The starting design is a 72-residue minibinder that lays its third helix against the GST C-terminal domain of human chloride intracellular channel protein 4, with its other two helices making flanking contacts.

Target sequence: NSEVKTDVNKIEEFLEEVLCPPKYLKLSPKHPESNTAGMDIFAKFSAYIKNSRPEANEALERGLLKTLQKLDEYLNSPLPDEIDENSMEDIKFSTRKFLDGNEMTLADCNLLPKLHIVKVVAKKYRNFDIPKEMTGIWRYLTNAYSRDEFTNTCPSDKEVEIAY

Starting binder: GIDRLLRFYRRMLRRLAREGPGSIPAQRGAIQYLNEELAKMLNDPSVSPDDIIRVVFLLEKLKLFLDHLENQ

Co-folded model of the target and the binder:
């Protein structure tokens, strides 16, 4: 008797179990911080986009911006394996392509779809742009958009806008 | 292979756009199906990590759309 996972919560729990270390170490981040970077962004985005009270818009936008700023700081902060063989005056900013380095991990698979939705939907319905000054986030998105793994699975901007 | 799963995914996106919340049962079924396919792929040493990443992206994207539809 198979226990069929018949709702989204049970399906999500199964995916998390199967992909979580140590079961599948090949794509897991080396740095645990990569698993939680940006974790609050989508909740703040959802509150902002669903808000019907004009007087709350500014505060909700600031909440979204704060979570984006934290992600940007993480993406720009050098990871331990980016520091070293150089001098004591080493790199001040990371140049890595993704959350955990120059290769995608499961952390990127969780975050990138959310960032894509934020970028498209907040622009469409709130005229919100991710600030150009958040260079870590823009480097991250630019690199993600150059990868077939992400773009072949990316809904078009119109498909995302219609769903919202 | 992977091409078959990508075509299935694209079909589900078009159903989402056309049917909106009416597609919720189909989207749930699609997620369950893709979870089962992913489990098979993880047990097959010939499957590349790039293809695992693609299927994980498909699943994450469908789950986000389904959550949105169910919470409208």
């Amino acid at each position: 008797n198979s226990e069929v996972k018949t709702d989204v919560n049970k399906i999500e729990e199964f995916l998390e179990e199967v992909l979580c270390p140590p079961k599948y170490l090949k794509l897991s981040p080396k740095h645990p911080e990569s698993n939680t970077a940006g974790m609050d962004i989508f909740a703040k985005f959802s509150a902002y986009i669903k808000n019907s009270r004009p007087e709350a818009n500014e505060a909700l936008e600031r909440g979204l911006l704060k979570t984006l700023q934290k992600l940007d700081e993480y993406l720009n902060s050098p990871l331990p394996d980016e520091i070293d063989e150089n001098s004591m005056e080493d790199i001040k900013f990371s140049t890595r392509k993704f959350l955990d380095g120059n290769e995608m991990t499961l952390a990127d698979c969780n975050l990138l779809p959310k960032l894509h939705i934020v970028k498209v939907v907040a622009k469409k319905y709130r005229n919100f742009d991710i600030p150009k000054e958040m260079t870590g986030i823009w480097r991250y998105l630019t690199n993600a958009y150059s990868r077939d793994e992400f773009t072949n699975t990316c809904p078009s901007d119109k498909e995302v806008e219609i769903a919202y | 292979g992977i091409d078959r799963l990508l075509r299935f995914y694209r079909r589900m996106l078009r159903r989402l756009a056309r049917e909106g919340p009416g597609s919720i049962p189909a989207q749930r079924g699609a997620i369950q199906y893709l979870n089962e396919e992913l489990a098979k792929m993880l047990n097959d040493p010939s499957v590349s990590p790039d293809d695992i990443i693609r299927v994980v992206f498909l699943l994450e994207k469908l789950k986000l759309f389904l959550d949105h539809l169910e919470n409208q």

Binder Phe57 and Leu64 sit on a largely nonpolar surface around target Pro113, while helix 1 meets the backbone of target Asn152 and Thr153. Below, residues belong to the binder unless marked as the target's. All structures and binding outcomes here come from computation, not experiment. Each mutant is compared with the parent sequence, the best design so far.

What happens with arginine in place of Pro49, which grazes target Lys26 and Leu27, and isoleucine in place of Leu64, which contacts target Phe42, Pro113, Lys114 and Ile117?

Prediction: The mutant is predicted to bind more tightly and becomes the parent sequence. Ile64 keeps the same partners, while Arg49 hydrogen-bonds to the backbone of target Met104. That bond may help, though neither mutation is tested alone.

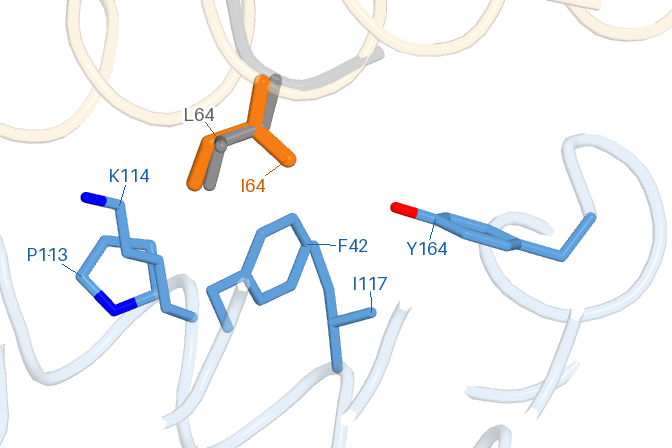
Isoleucine (orange) in place of Leu64 (gray), with target Phe42, Pro113, Lys114 and Ile117 in blue. Here and below, any dashes link polar atoms that lie close in one sampled model; the text goes by what most predictions agree on, which may be fewer bonds.

What follows from isoleucine in place of Leu16, which touches target Ala163, and leucine in place of Val56, which touches target Leu106 and Cys109?

Prediction: A large predicted loss. Ile16 has no lasting contact, Leu56 additionally reaches target Val18, and several contacts with target Thr153 disappear. Even these conservative mutations may alter how the helices sit.

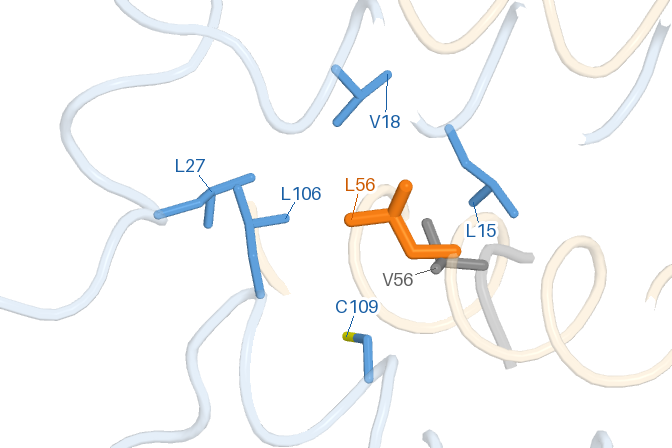
Leucine in place of Val56, with target Val18, Leu106 and Cys109.

Arg49 bonds to target Met104, and Arg54 forms a salt bridge with target Asp148. How does a mutant fare with lysine in place of Arg49 and isoleucine in place of Arg54?

Prediction: It is predicted to bind far more weakly. Lys49 trades the backbone bond for a salt bridge with target Glu103, and Ile54 cannot pair with target Asp148. Losing both original links together may matter, but neither mutation can be blamed individually.

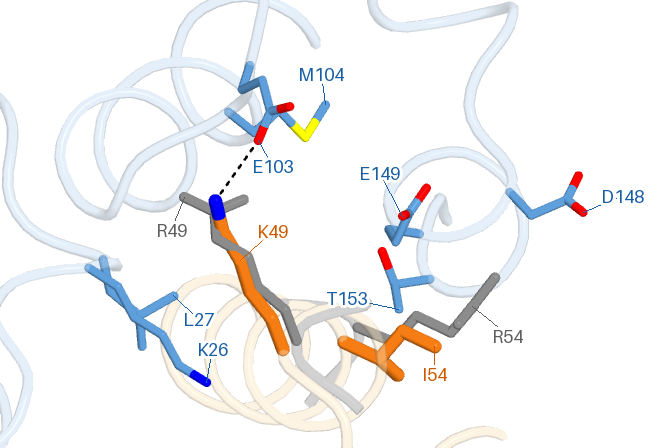
Lysine in place of Arg49 and isoleucine in place of Arg54, with target Glu103, Met104 and Asp148.

Asn43 and Leu69 have no stable partners, while Arg54 pairs with target Asp148. What about arginine in place of Asn43, lysine in place of Arg54 and phenylalanine in place of Leu69?

Prediction: The result is a predicted loss. Arg43 brushes target Tyr24 and Phe69 meets target Ala163, but Lys54 makes no salt bridge and Glu60 loses a hydrogen bond to target Asn110. The added packing may not repay those polar contacts.

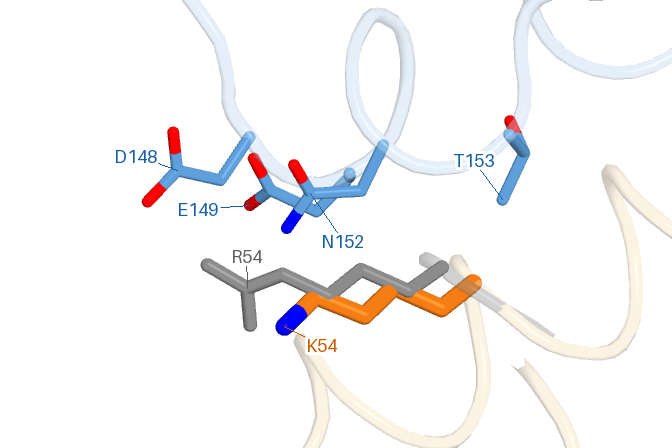
Lysine in place of Arg54, with target Asp148 and Glu149.

Pro45 skims target Lys23, Phe57 nestles among target Met104, Pro113, Phe150 and their neighbours, and Phe65 touches target Pro155 and Ala163. What comes of aspartate in place of Pro45, histidine in place of Phe57 and leucine in place of Phe65?

Prediction: Much weaker binding is predicted. The Asp45 backbone bonds to target Lys23, but His57 loses target Pro113, among others, and Leu65 hardly reaches target Ala163. Reduced nonpolar packing along helix 3 is a plausible cause.

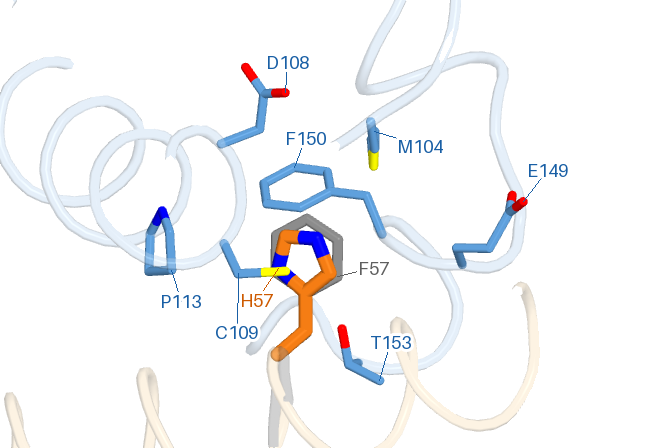
Histidine in place of Phe57, with target Met104, Cys109, Pro113 and Phe150.

Asp50 lies near the like-charged target Glu149, and Arg54 pairs with target Asp148. What is the effect of serine in place of Asp50 and lysine in place of Arg54?

Prediction: Predicted binding is about the same, and the parent sequence stays. Ser50 hydrogen-bonds to target Glu149, while Lys54 lacks the salt bridge. Relief of repulsion may offset the lost attraction.

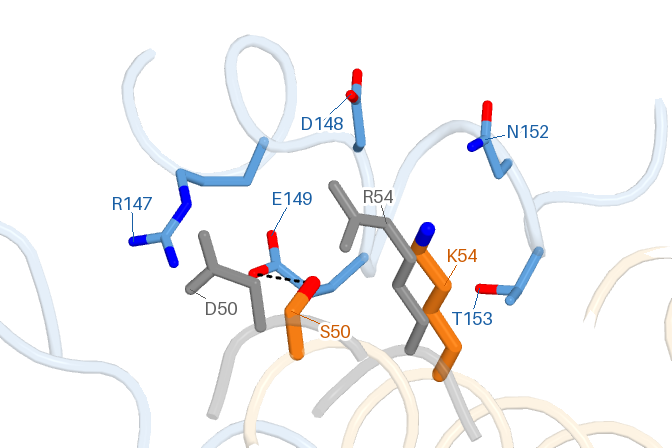
Serine in place of Asp50 and lysine in place of Arg54, with target Asp148 and Glu149.

Arg54 pairs with target Asp148, Lys61 hydrogen-bonds to target Phe150 and Thr153, and His68 to target Ala163. What happens with isoleucine in place of Arg54, tyrosine in place of Lys61 and phenylalanine in place of His68?

Prediction: A predicted gain, and all three mutations are carried forward. Ile54 rests against target Glu149 and Thr153, Tyr61 spans target Pro113, Ile117 and Pro155, and Phe68 meets target Lys50, Ala163 and Tyr164. A ring may suit the nonpolar surroundings of position 61 better than a charge, although its contribution is not isolated.

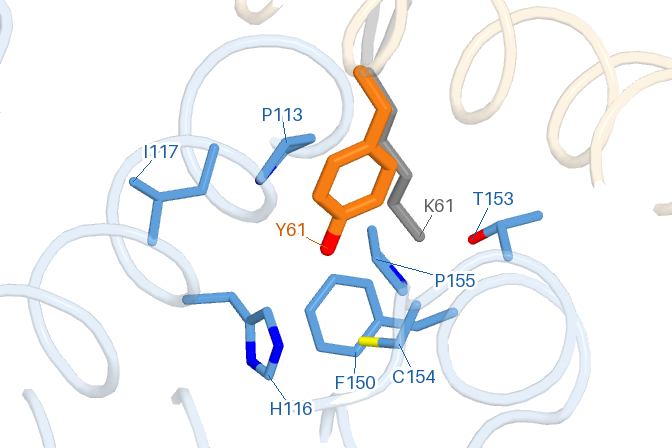
Tyrosine in place of Lys61, with target Pro113, Ile117, Thr153 and Pro155.

Tyr9 bonds to target Thr153, which Leu58 also touches, and Arg10 engages target Asn152, Cys154 and Glu159. What follows from leucine in place of both Tyr9 and Arg10, with asparagine in place of Leu58?

Prediction: This mutant is predicted to bind far more weakly. Asn58 still touches target Thr153, but the new leucines make little or no contact. Their side chains cannot hydrogen-bond, which probably loosens helix 1.

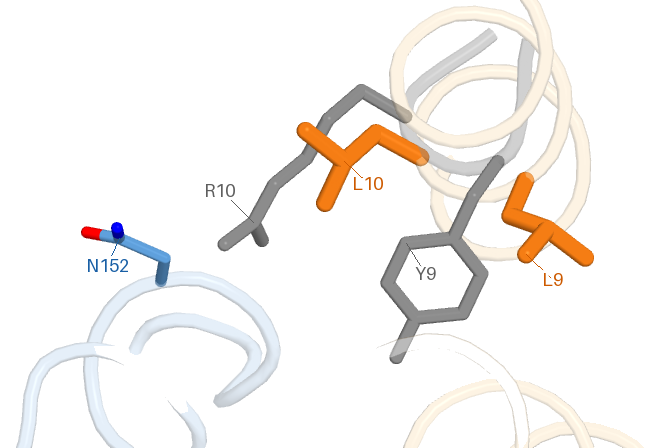
Leucine in place of both Tyr9 and Arg10, with target Asn152 and the old binder overlaid on the new pose.

Leu42 grazes target Tyr24, Glu60 touches target Asn110, and Ile64 lies against target Phe42 and Pro113. What about isoleucine in place of Leu42 and tyrosine in place of both Glu60 and Ile64?

Prediction: Little change is predicted, and none is kept. Ile42 meets target Val18, while Tyr60 and Tyr64 hydrogen-bond to target Glu12 and Asn110, respectively. There seems to be room for rings, but the contacts do not explain why they bring no benefit.

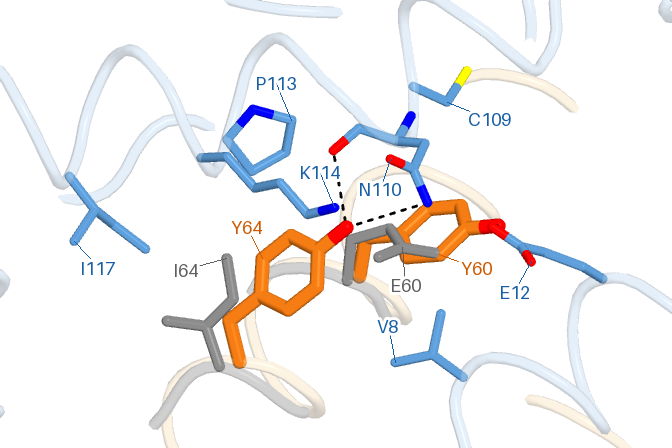
Tyrosine in place of both Glu60 and Ile64, with target Val8, Glu12 and Asn110.

Tyr9 and Arg49 bond to the target backbone at Thr153 and Met104, while Pro45 has no regular partner. How does a mutant fare with valine in place of Tyr9, glutamine in place of Pro45 and phenylalanine in place of Arg49?

Prediction: It shows a predicted loss. Val9 is out of contact, Gln45 only skims the target, and Phe49 leans on target Lys26 and Leu27. Positions 9, 10 and 49 all lose their bonds to the target backbone, which together may account for the result.

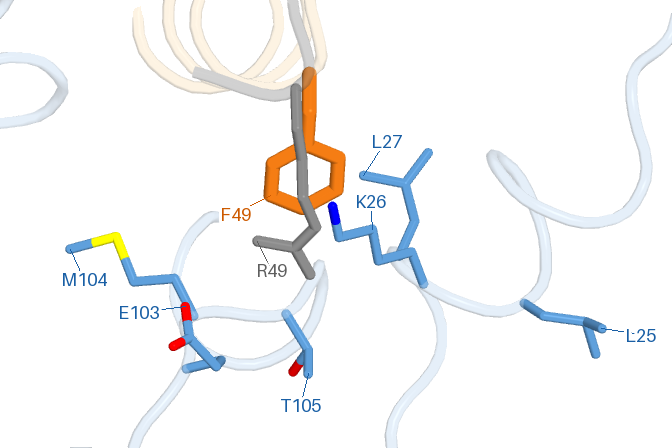
Phenylalanine in place of Arg49, with target Lys26, Leu27 and Met104.

Phe57 occupies the patch around target Met104, Leu112 and Phe150, and Leu58 touches target Thr153. What comes of glutamate in place of Phe57 and lysine in place of Leu58?

Prediction: The mutant is predicted to bind more weakly. Glu57 forms a salt bridge with target Arg147 and Lys58 bonds to target Thr153, but the binder shifts and helix 1 loses its bonds to the target backbone. A charge probably suits this nonpolar patch poorly.

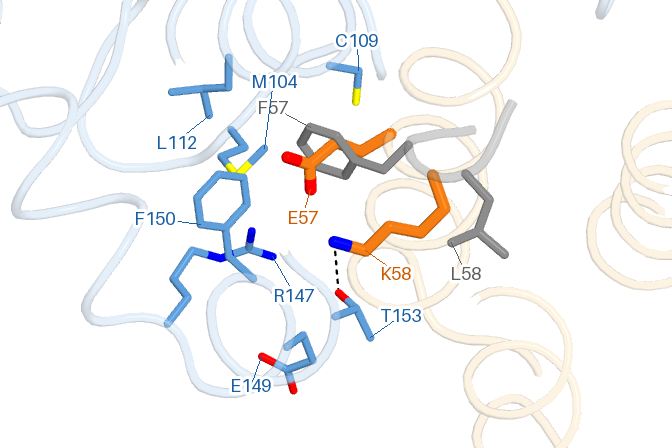
Glutamate in place of Phe57 and lysine in place of Leu58, with target Arg147, Phe150 and Thr153.

Asn43 and Leu69 lack lasting contacts, while Phe68 touches target Lys50, Ala163 and Tyr164. What is the effect of arginine in place of Asn43, histidine in place of Phe68 and phenylalanine in place of Leu69?

Prediction: A slight predicted gain makes this the parent sequence. Arg43 brushes target Val18, His68 regains its bond to the backbone of target Ala163, and Phe69 rests on that same residue. Combining a hydrogen bond with neighbouring aromatic packing may help.

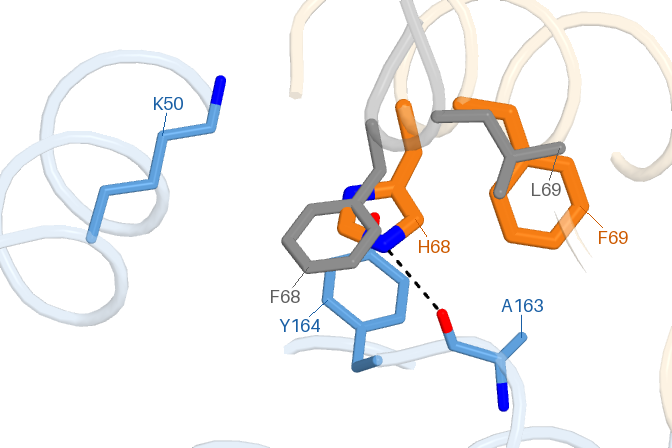
Histidine in place of Phe68 and phenylalanine in place of Leu69, with target Lys50, Ala163 and Tyr164.

Arg49 bonds to target Lys26 and Met104, Asp50 adjoins target Glu149, and Lys63 touches target Ile11. What happens with isoleucine in place of Arg49, lysine in place of Asp50 and asparagine in place of Lys63?

Prediction: Predicted binding holds level, so the parent sequence stands. Ile49 touches target Lys23, Lys50 pairs with target Asp148, and Asn63 grazes target Asp7. Better charge matching may compensate for the lost backbone bonds.

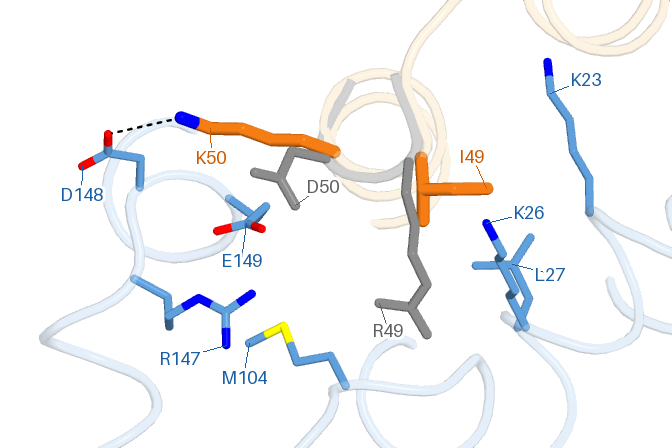
Isoleucine in place of Arg49 and lysine in place of Asp50, with target Lys23, Asp148 and Glu149.

Ala17 skims target Glu159 and Ile162, Arg49 bonds to the target backbone, and Leu58 touches target Thr153. What follows from valine in place of Ala17, lysine in place of Arg49 and methionine in place of Leu58?

Prediction: No clear gain or loss is predicted, and the mutations are dropped. Val17 makes fuller contact, Lys49 pairs with target Glu103, and Met58 scarcely reaches target Thr153. The new contacts may balance bonds lost at positions 10 and 49.

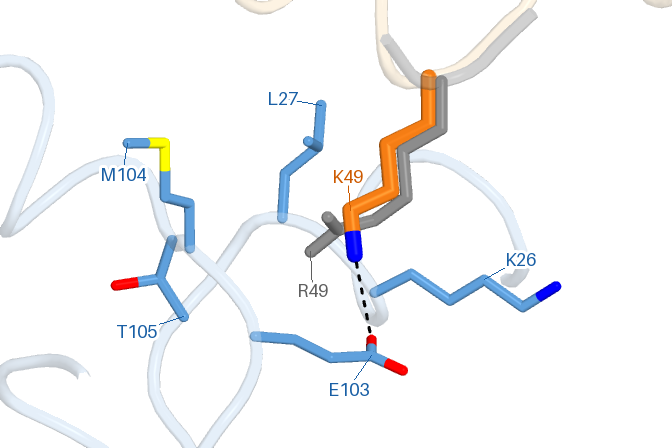
Lysine in place of Arg49, with target Leu27, Glu103 and Met104.

Leu42 contacts target Leu15 and Leu19, Val56 meets target Leu106 and Cys109, and Phe57 covers the patch around target Phe150. What about aspartate in place of Leu42, tyrosine in place of Val56 and isoleucine in place of Phe57?

Prediction: The mutant is predicted to bind about as well as the parent sequence, which stays. Asp42 hydrogen-bonds to target Tyr24, Tyr56 keeps the same partners, and Ile57 covers less of the patch. New polar links, including a salt bridge from Glu60 to target Lys114, may make up the difference.

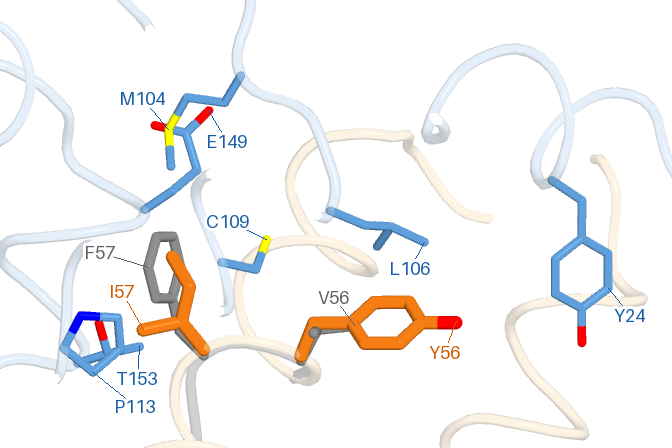
Tyrosine in place of Val56 and isoleucine in place of Phe57, with target Leu106, Cys109 and Thr153.

The best design overall differs from the start by Arg43, Arg49, Ile54, Tyr61, Ile64 and Phe69. It is predicted to bind far more tightly, with a confidently modelled interface.

Final binder: GIDRLLRFYRRMLRRLAREGPGSIPAQRGAIQYLNEELAKMLRDPSVSRDDIIIVVFLLEYLKIFLDHFENQ

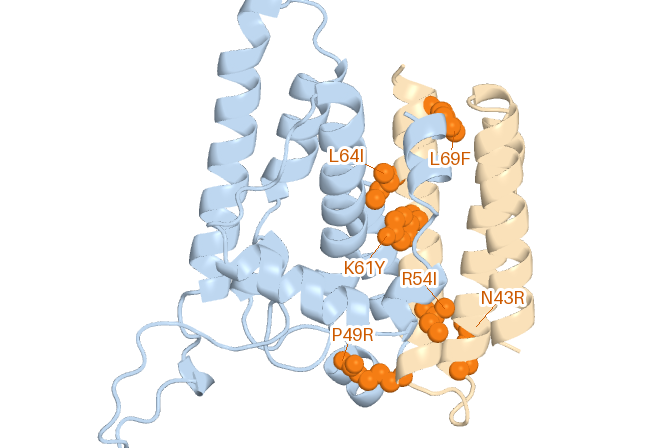
The final complex, with the target pale blue, the binder pale orange and side chains that differ from the start as orange spheres.

Against this target, the predictions favor a largely nonpolar face on helix 3: phenylalanine at 57, tyrosine at 61 and isoleucine at 64 around target Pro113, with phenylalanines at 65 and 69 beside target Ala163. Around that core, they favor side chains that hydrogen-bond to the target backbone, namely Tyr9, Arg10, Arg49 and, more tentatively, His68. Because mutations come in groups, these preferences are inferences. In some combinations, position 49 tolerates lysine or isoleucine, 57 isoleucine, and 56, 60 and 64 tyrosine.

The predictions argue against polar or charged residues at 57, against aliphatic replacements that strip helix 1 of its hydrogen bonds, and against pairing isoleucine at 16 with leucine at 56. They favor preserving the nonpolar core and its surrounding backbone bonds over trading them for new salt bridges.